Designing a minibinder against a cyanovirin-N domain

A tyrosine, with its broad aromatic ring and polar tip, stands out in one loop of this target, flanked by an asparagine and a cysteine. The target is a cyanovirin-N domain-containing protein from Ceratobasidium theobromae, and the sequence shown may be a single domain of it.

Target sequence: MHFTNLLAFAGASLVAVSGVQAANNFGTTCNSITMTSNNVLRASCRKVNGSYSTSTLDLNRCVVNNSGNLGCQSNGNYAYSCNYCGLVGSGSTTMSCQCSPGGHYTTLNLNNCVGNNDGSLTC

Starting binder, 92 residues: NIISENMSIEELVEAIEELYEELEEAGKEEGSEELFMAVAFLRNVLWKILNNGITEEDVDKDIENLKKTFHVPEEIVEKFRKLFKLLAKLLQ

Co-folded model of the target and the binder:
């Protein structure tokens, strides 16, 4: 958990959050969001200094196919069993794929899995 | 949109992008998640045409899979088929 908010004073627990899970939600600080293949996400993301950096991320490192349902999991390798993957609209953070078993269509909001680490897409 | 065999790659891609917008707007008007999923499918096909050099026959196979999977208006489906085939032919 890397996204500790100083304004979370009620969680003065901020003092305890070293090394915790980062907040994902890359869509709030990135633009030009697209997929360049069945599994590669590309976006221009805001750095701490205010400038933008373009990066790519292999979503196999972040997404799993759980019996036809997409979810977040480190090195889940979803694209080995999912095809026709793409974003459901211009600038959308939601990916749609046709996945085995059964060839069912399933979606995942990539904000659930993907974050922005100083201009670089991460999970 | 008048589809012509003389269209450049840039013109073809631009026409395809306009069709995505048309399909997205239909999805919004109908509240149809299915149409948004069809857009995602079609963007994947465009990526394959631009980067993998798939054939017109491959385009026809993808379009038939689209038709079996989603209820996209036939007029829109055939516009995508024609534009994708022209683009695939130019890039072979």
């Amino acid at each position: 958990m890397h996204f500790t908010n100083l304004l979370a004073f009620a969680g003065a627990s901020l003092v305890a959050v070293s090394g915790v899970q980062a907040a994902n939600n890359f869509g709030t600080t990135c633009n030009s969001i697209t997929m360049t293949s069945n599994n590669v996400l590309r976006a221009s993301c805001r750095k701490v200094n205010g400038s933008y950096s373009t990066s790519t991320l292999d979503l196999n490192r972040c997404v799993v196919n759980n019996s036809g349902n997409l979810g977040c999991q480190s090195n889940g390798n979803y694209a080995y069993s999912c095809n026709y993957c793409g974003l459901v609209g211009s600038g959308s953070t939601t990916m749609s794929c046709q996945c085995s078993p059964g060839g069912h269509y399933t979606t995942l909001n990539l904000n659930n899995c993907v974050g922005n680490n100083d201009g670089s897409l991460t999970c | 949109n008048i589809i012509s065999e003389n269209m450049s790659i840039e013109e073809l891609v631009e026409a395809i992008e306009e069709l995505y917008e048309e399909l997205e707007e239909a999805g919004k008007e109908e509240g149809s998640e299915e149409l948004f999923m069809a857009v995602a499918f079609l963007r994947n096909v465009l990526w394959k045409i631009l980067n993998n050099g798939i054939t017109e026959e491959d385009v026809d196979k993808d379009i038939e899979n689209l038709k079996k999977t989603f209820h996209v208006p036939e007029e829109i489906v055939e516009k995508f088929r024609k534009l994708f085939k022209l683009l695939a032919k130019l890039l072979q």

All structures and effects described here are model predictions, untested by experiment. Each variant is made from the best design so far, called the working design, and compared with it. We begin with the starting binder, which the model cannot place on the target with confidence.

The first variant combines I2->E, in a loop at the binder's N-terminus, with F36->L in helix 2. It is predicted to weaken binding. One change adds a charge and the other shrinks a hydrophobic side chain, but neither design docks convincingly, so there are no contacts to explain the difference. We keep the starting binder.

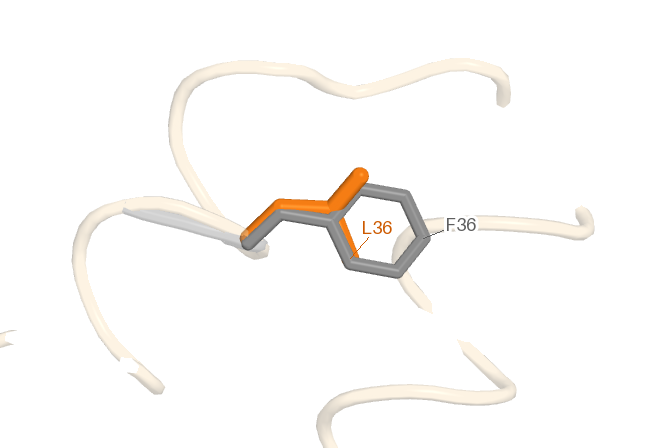
F36->L, with the old binder laid onto the new pose, the old side chain gray and the new one orange; target residues, blue in these close-ups, are too distant to be drawn. Throughout, dashed lines are the polar contacts of just the one model drawn; some don't hold up in repeat predictions, and the text doesn't count them.

Next come N52->E in helix 2 and D62->A in helix 3, which together are predicted to strengthen binding greatly. The binder now has a defined position, with its A62 against target Y84, while E52 makes no consistent contact. A methyl group plausibly suits the tyrosine ring better than a carboxylate, which is costly to shield from water, although the two changes cannot be separated. This becomes the working design.

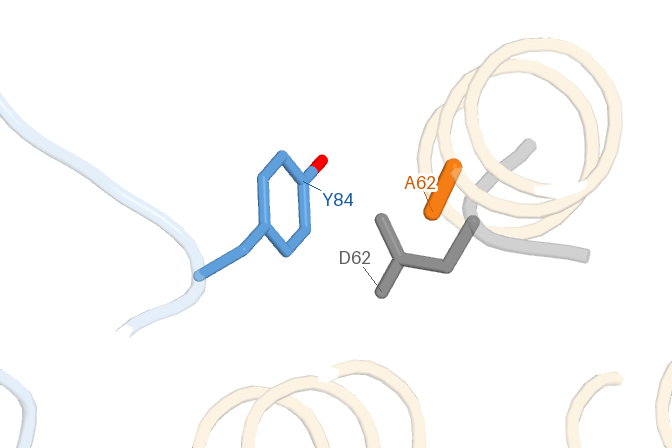
D62->A beside target Y84.

With A62->S in helix 3 and F70->Y in the loop after it, binding is predicted to weaken sharply. In the working design, binder A62 rests on target Y84 and binder F70 on target Y105, a strand residue. The variant has no reliable placement. Each change adds a hydroxyl at a nonpolar contact, where it may lack a hydrogen-bond partner. Neither is kept.

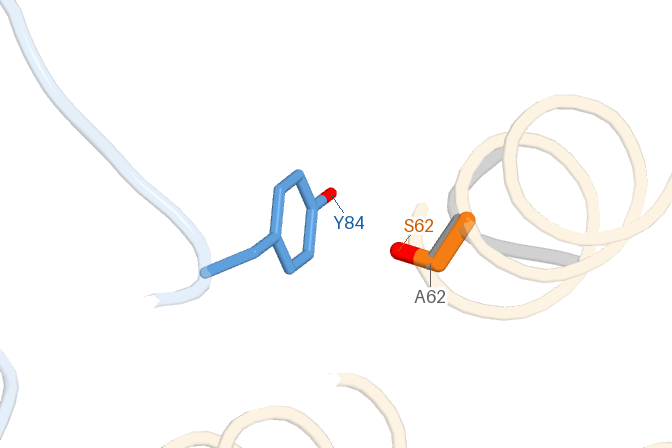
A62->S near target Y84, with the variant laid onto the earlier pose.

Pairing E24->Q in helix 1 with F41->H in helix 2 is predicted to weaken binding a great deal. Binder E24 only grazes target G89 and S90, whereas binder F41 lies against both target tyrosines, Y84 and Y105. After the changes, the docking is uncertain. The smaller, more polar histidine may fill that space poorly, though the loss of the glutamate's charge could also matter. The working design stays.

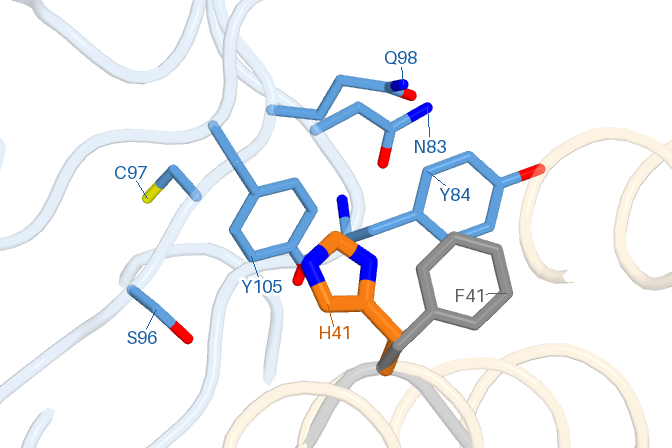
F41->H laid onto the earlier pose, among target residues including Y84, Q98 and Y105.

Another variant carries E24->S, F41->I and A62->S, one change in each of three helices. It is predicted to weaken binding severely. No clear binding position survives. Isoleucine is hydrophobic but lacks the flat ring that binder F41 offers the target tyrosines. Serine shortens the reach of binder position 24 and again makes position 62 polar beside target Y84. Any of these could contribute, and all are dropped.

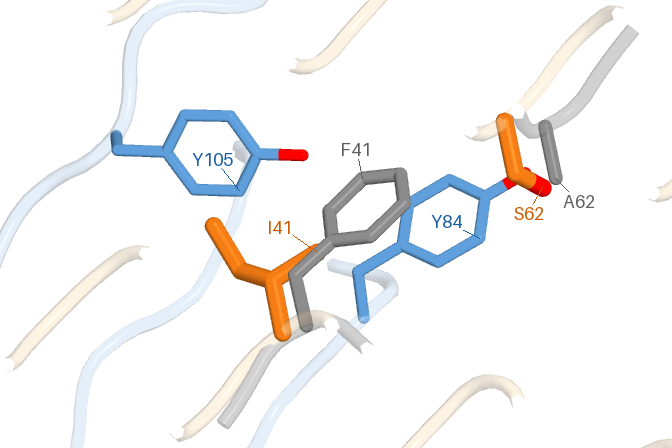
F41->I and A62->S with target Y84 and Y105.

The changes S8->T, in a loop near the N-terminus, and E33->I, in helix 2, are predicted to strengthen binding. Binder position 8 has no lasting contact before or after. At position 33, a glutamate that only brushes target V88 gives way to an isoleucine that packs against it. This hydrophobic match is the likelier source of the gain, which comes even though binder F41 loses touch with target Y105. Both changes carry forward.

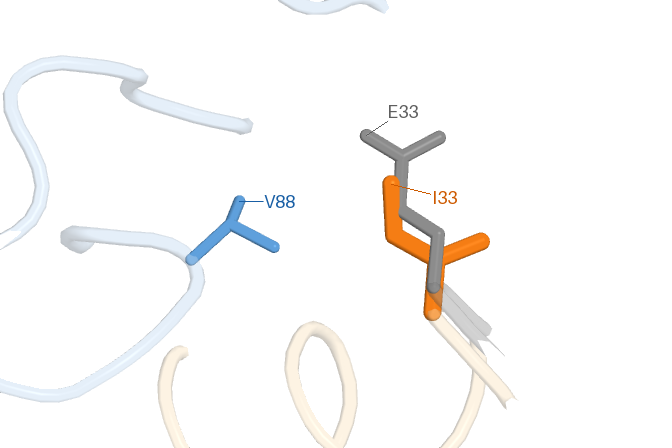
E33->I next to target V88.

Now take F41->Y and K48->R, both in helix 2. The pair is predicted to weaken binding substantially. Binder Y41 keeps the contact with target Y84 and also reaches Y105. However, binder K48 hydrogen-bonds to target N83 and lies along Y84, while arginine loses that bond and scarcely meets the ring. Keeping the positive charge is evidently not enough. The lost lysine contacts are a reasonable explanation, though the new hydroxyl may also cost something. The variant is set aside.

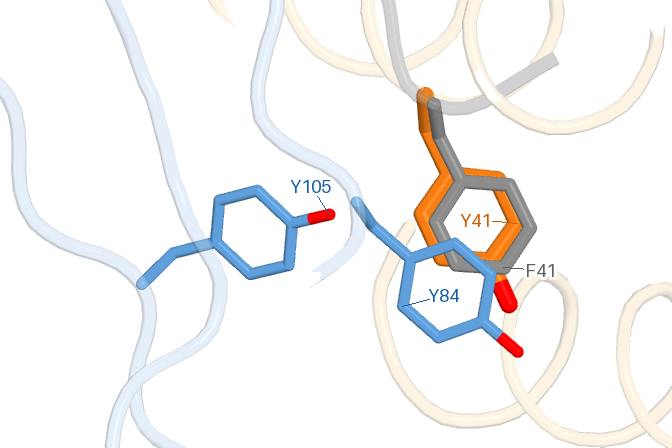
F41->Y with target Y84 and Y105.

Three helix 2 changes, M37->I, R43->A and N44->S, are together predicted to weaken binding markedly. In the working design, binder M37 touches target V88, S96 and Y105, and binder R43 has no stable partner. Binder N44 hydrogen-bonds to target N38 and the backbone of C85 while resting on Y84. The variant cannot be placed reliably. Serine is probably too short to bridge the two target loops, and branched isoleucine lacks methionine's flexible reach. None is retained.

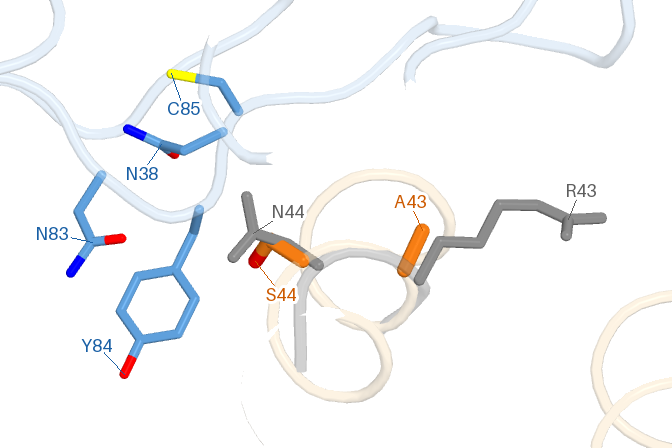
N44->S and R43->A laid onto the earlier pose, with target N38, N83, Y84 and C85.

For E24->P in helix 1, with F41->L and N44->Q in helix 2, the prediction is much weaker binding. The model no longer finds a convincing complex. Proline can disrupt the helix near target G89 and S90, and leucine removes an aromatic partner of target Y84. Glutamine keeps the amide of binder N44, but its extra carbon may misalign the bonds to target N38 and C85. We stay with the working design.

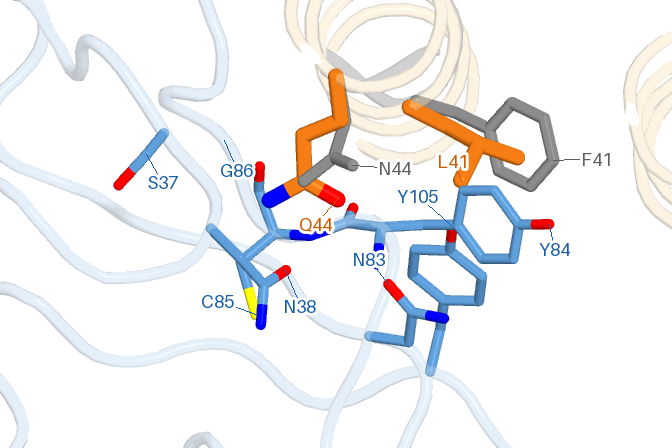
N44->Q and F41->L laid onto the earlier pose, near target N38, Y84, C85 and Y105.

Making I33->Q and N44->G in helix 2 is predicted to weaken binding considerably. The binder's placement becomes uncertain. Glutamine puts a polar group where isoleucine meets target V88. Glycine removes the side chain that bonds to target N38 and C85, and it also tends to destabilize helices. Both changes are discarded.

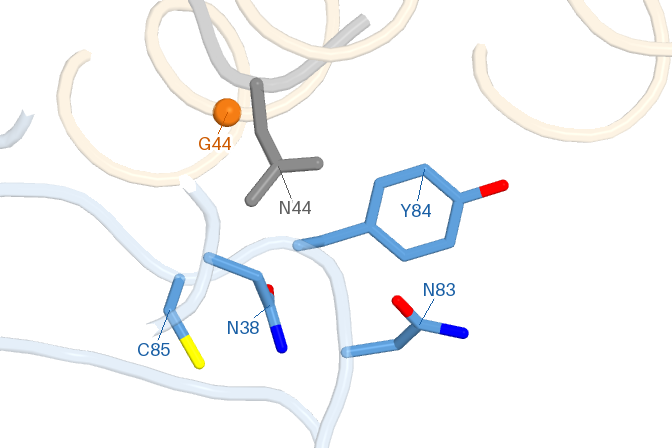
N44->G with target N38, N83, Y84 and C85.

The neighboring helix 2 changes A40->F and F41->M are predicted to weaken binding by a wide margin. Binder A40 sits against target G86, and binder F41 against Y84, but the variant has no dependable docking. Glycine lets a helix approach the target backbone closely, so a large ring at position 40 may simply not fit. Methionine also gives up the aromatic face at 41. The working design is unchanged.

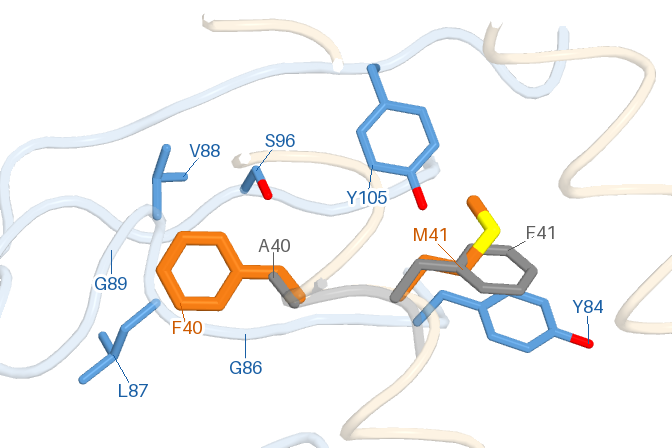
A40->F and F41->M laid onto the earlier pose, with target residues including Y84, G86, V88 and Y105.

A variant with F36->Y and N44->F, again in helix 2, is predicted to weaken binding heavily. It yields no trustworthy complex. Binder F36 contacts target V88, which has no side-chain partner for a hydroxyl. Phenylalanine at 44 adds bulk and cannot make the asparagine's hydrogen bonds to target N38 and C85. It is left behind.

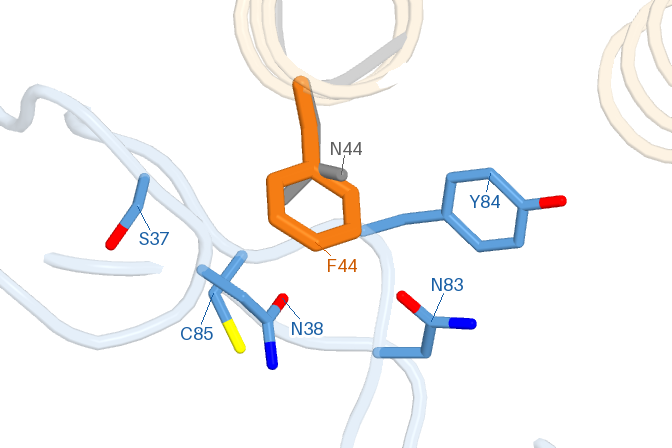
N44->F laid onto the earlier pose, beside target S37, N38, N83, Y84 and C85.

When F36->W and A40->L are made a turn apart in helix 2, binding is predicted to weaken drastically. The original side chains meet target V88 and G86 respectively, and the larger pair leaves the binder without a clear position. Crowding against this loop is a plausible cause, and would fit the earlier result with phenylalanine at 40. Neither change goes forward.

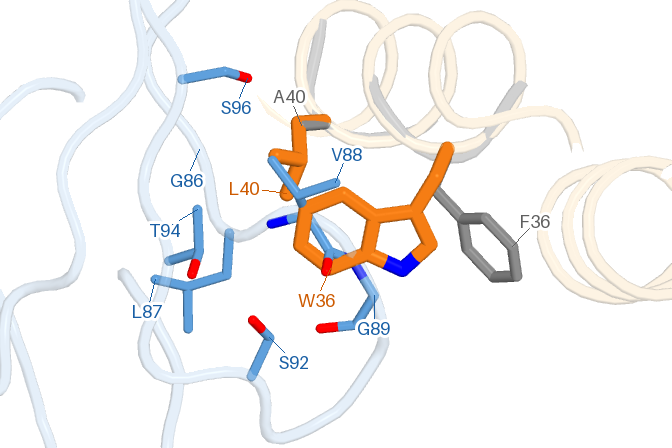
A40->L and F36->W laid onto the earlier pose, near target G86, L87, V88 and G89.

Combining F41->L in helix 2 with A62->S and N65->K in helix 3 is predicted to weaken binding strongly. Once more the docking is unresolved. The first two changes alter the binder's contacts with target Y84, and the third replaces an asparagine that hydrogen-bonds to target Q98 with a longer, charged side chain. Serine at 62 has fared poorly each time, but always alongside other changes, so its own share is unknown. We keep the working design.

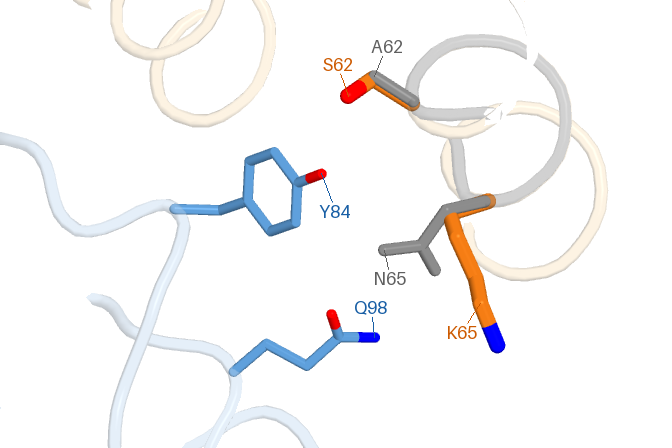
N65->K and A62->S laid onto the earlier pose, with target Y84 and Q98.

Consider Y20->H in helix 1, F36->L in helix 2 and F70->T in the loop after helix 3. This set is predicted to strengthen binding. Binder position 20 makes no regular contact either way, while the smaller L36 and T70 still meet target V88 and Y105 respectively. The unchanged binder E24 now lies against target G89 and hydrogen-bonds to both the backbone and side chain of S90. Less bulk may let the binder settle closer, though no single change can be credited. F36->L also appeared in the first variant, where there was no defined interface, so its value may depend on context. All three changes are adopted.

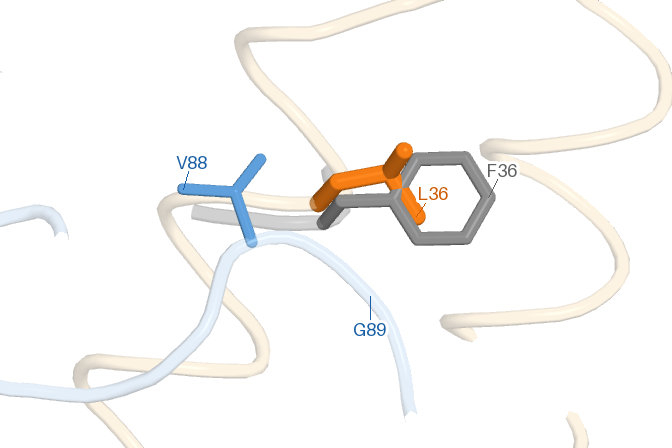
F36->L beside target V88 and G89.

With E24->W in helix 1 and V45->L in helix 2, the variant is predicted to weaken binding greatly. Binder W24 still touches target G89 but loses the glutamate's hydrogen bonds to S90, and binder L45 does not hold the contact that valine makes with target Y84. Target V88 gains binder A40 as a neighbor but loses L36 and M37, suggesting that the larger side chains shift the fit. The changes are not kept.

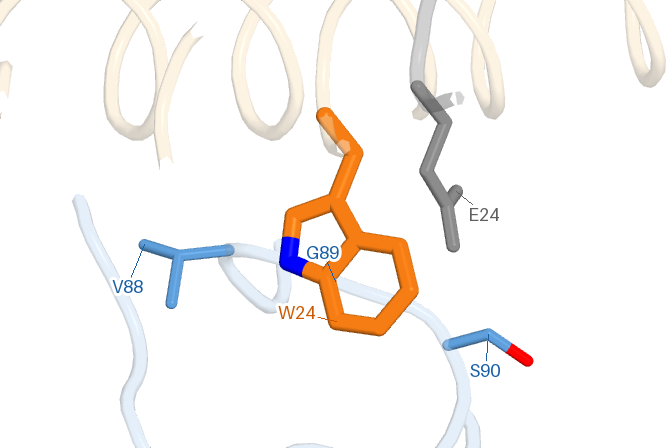
E24->W with target V88, G89 and S90.

The best design overall is therefore the working design carrying S8->T, Y20->H, E33->I, F36->L, N52->E, D62->A and F70->T. It is predicted to bind far more strongly than the start, and its interface is modelled with confidence.

Final binder: NIISENMTIEELVEAIEELHEELEEAGKEEGSIELLMAVAFLRNVLWKILNEGITEEDVDKAIENLKKTTHVPEEIVEKFRKLFKLLAKLLQ

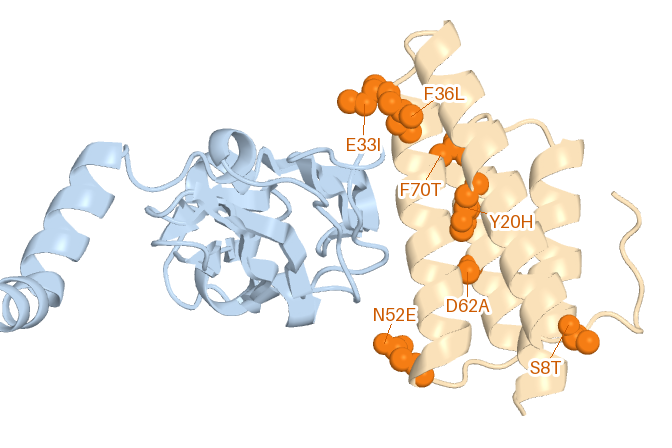
The final complex, with the target pale blue, the binder pale orange and side chains that differ from the start as orange spheres.

What does this target want? The predictions favor surrounding target Y84 with an aromatic binder F41, a compact V45, a small nonpolar A62 and the long chain of K48. In the final model, binder F41 also reaches target Q98 and Y105. Target Y105 is further met by binder M37, T69 and T70, with a hydrogen bond from T69, while binder W47 covers target T36 and S37.

Around this core, the predictions favor polar side chains of the right length: binder N44 for target N38 and the C85 backbone, K48 for target N83, N65 for target Q98, and E24 for target S90. Along the target's glycine-rich loop, they favor a small binder A40 opposite G86 and the moderate hydrophobes L36 and M37 against V88. Binder I33 arrives with a predicted gain, but is not among the final model's contacts.

The predictions argue against extra bulk at binder positions 36, 40 and 45, a polar or charged residue at 62, and replacing E24, F41, N44 or K48, even with close chemical relatives. Because every variant combines changes, these preferences are inferred from patterns, and none is established for one position alone.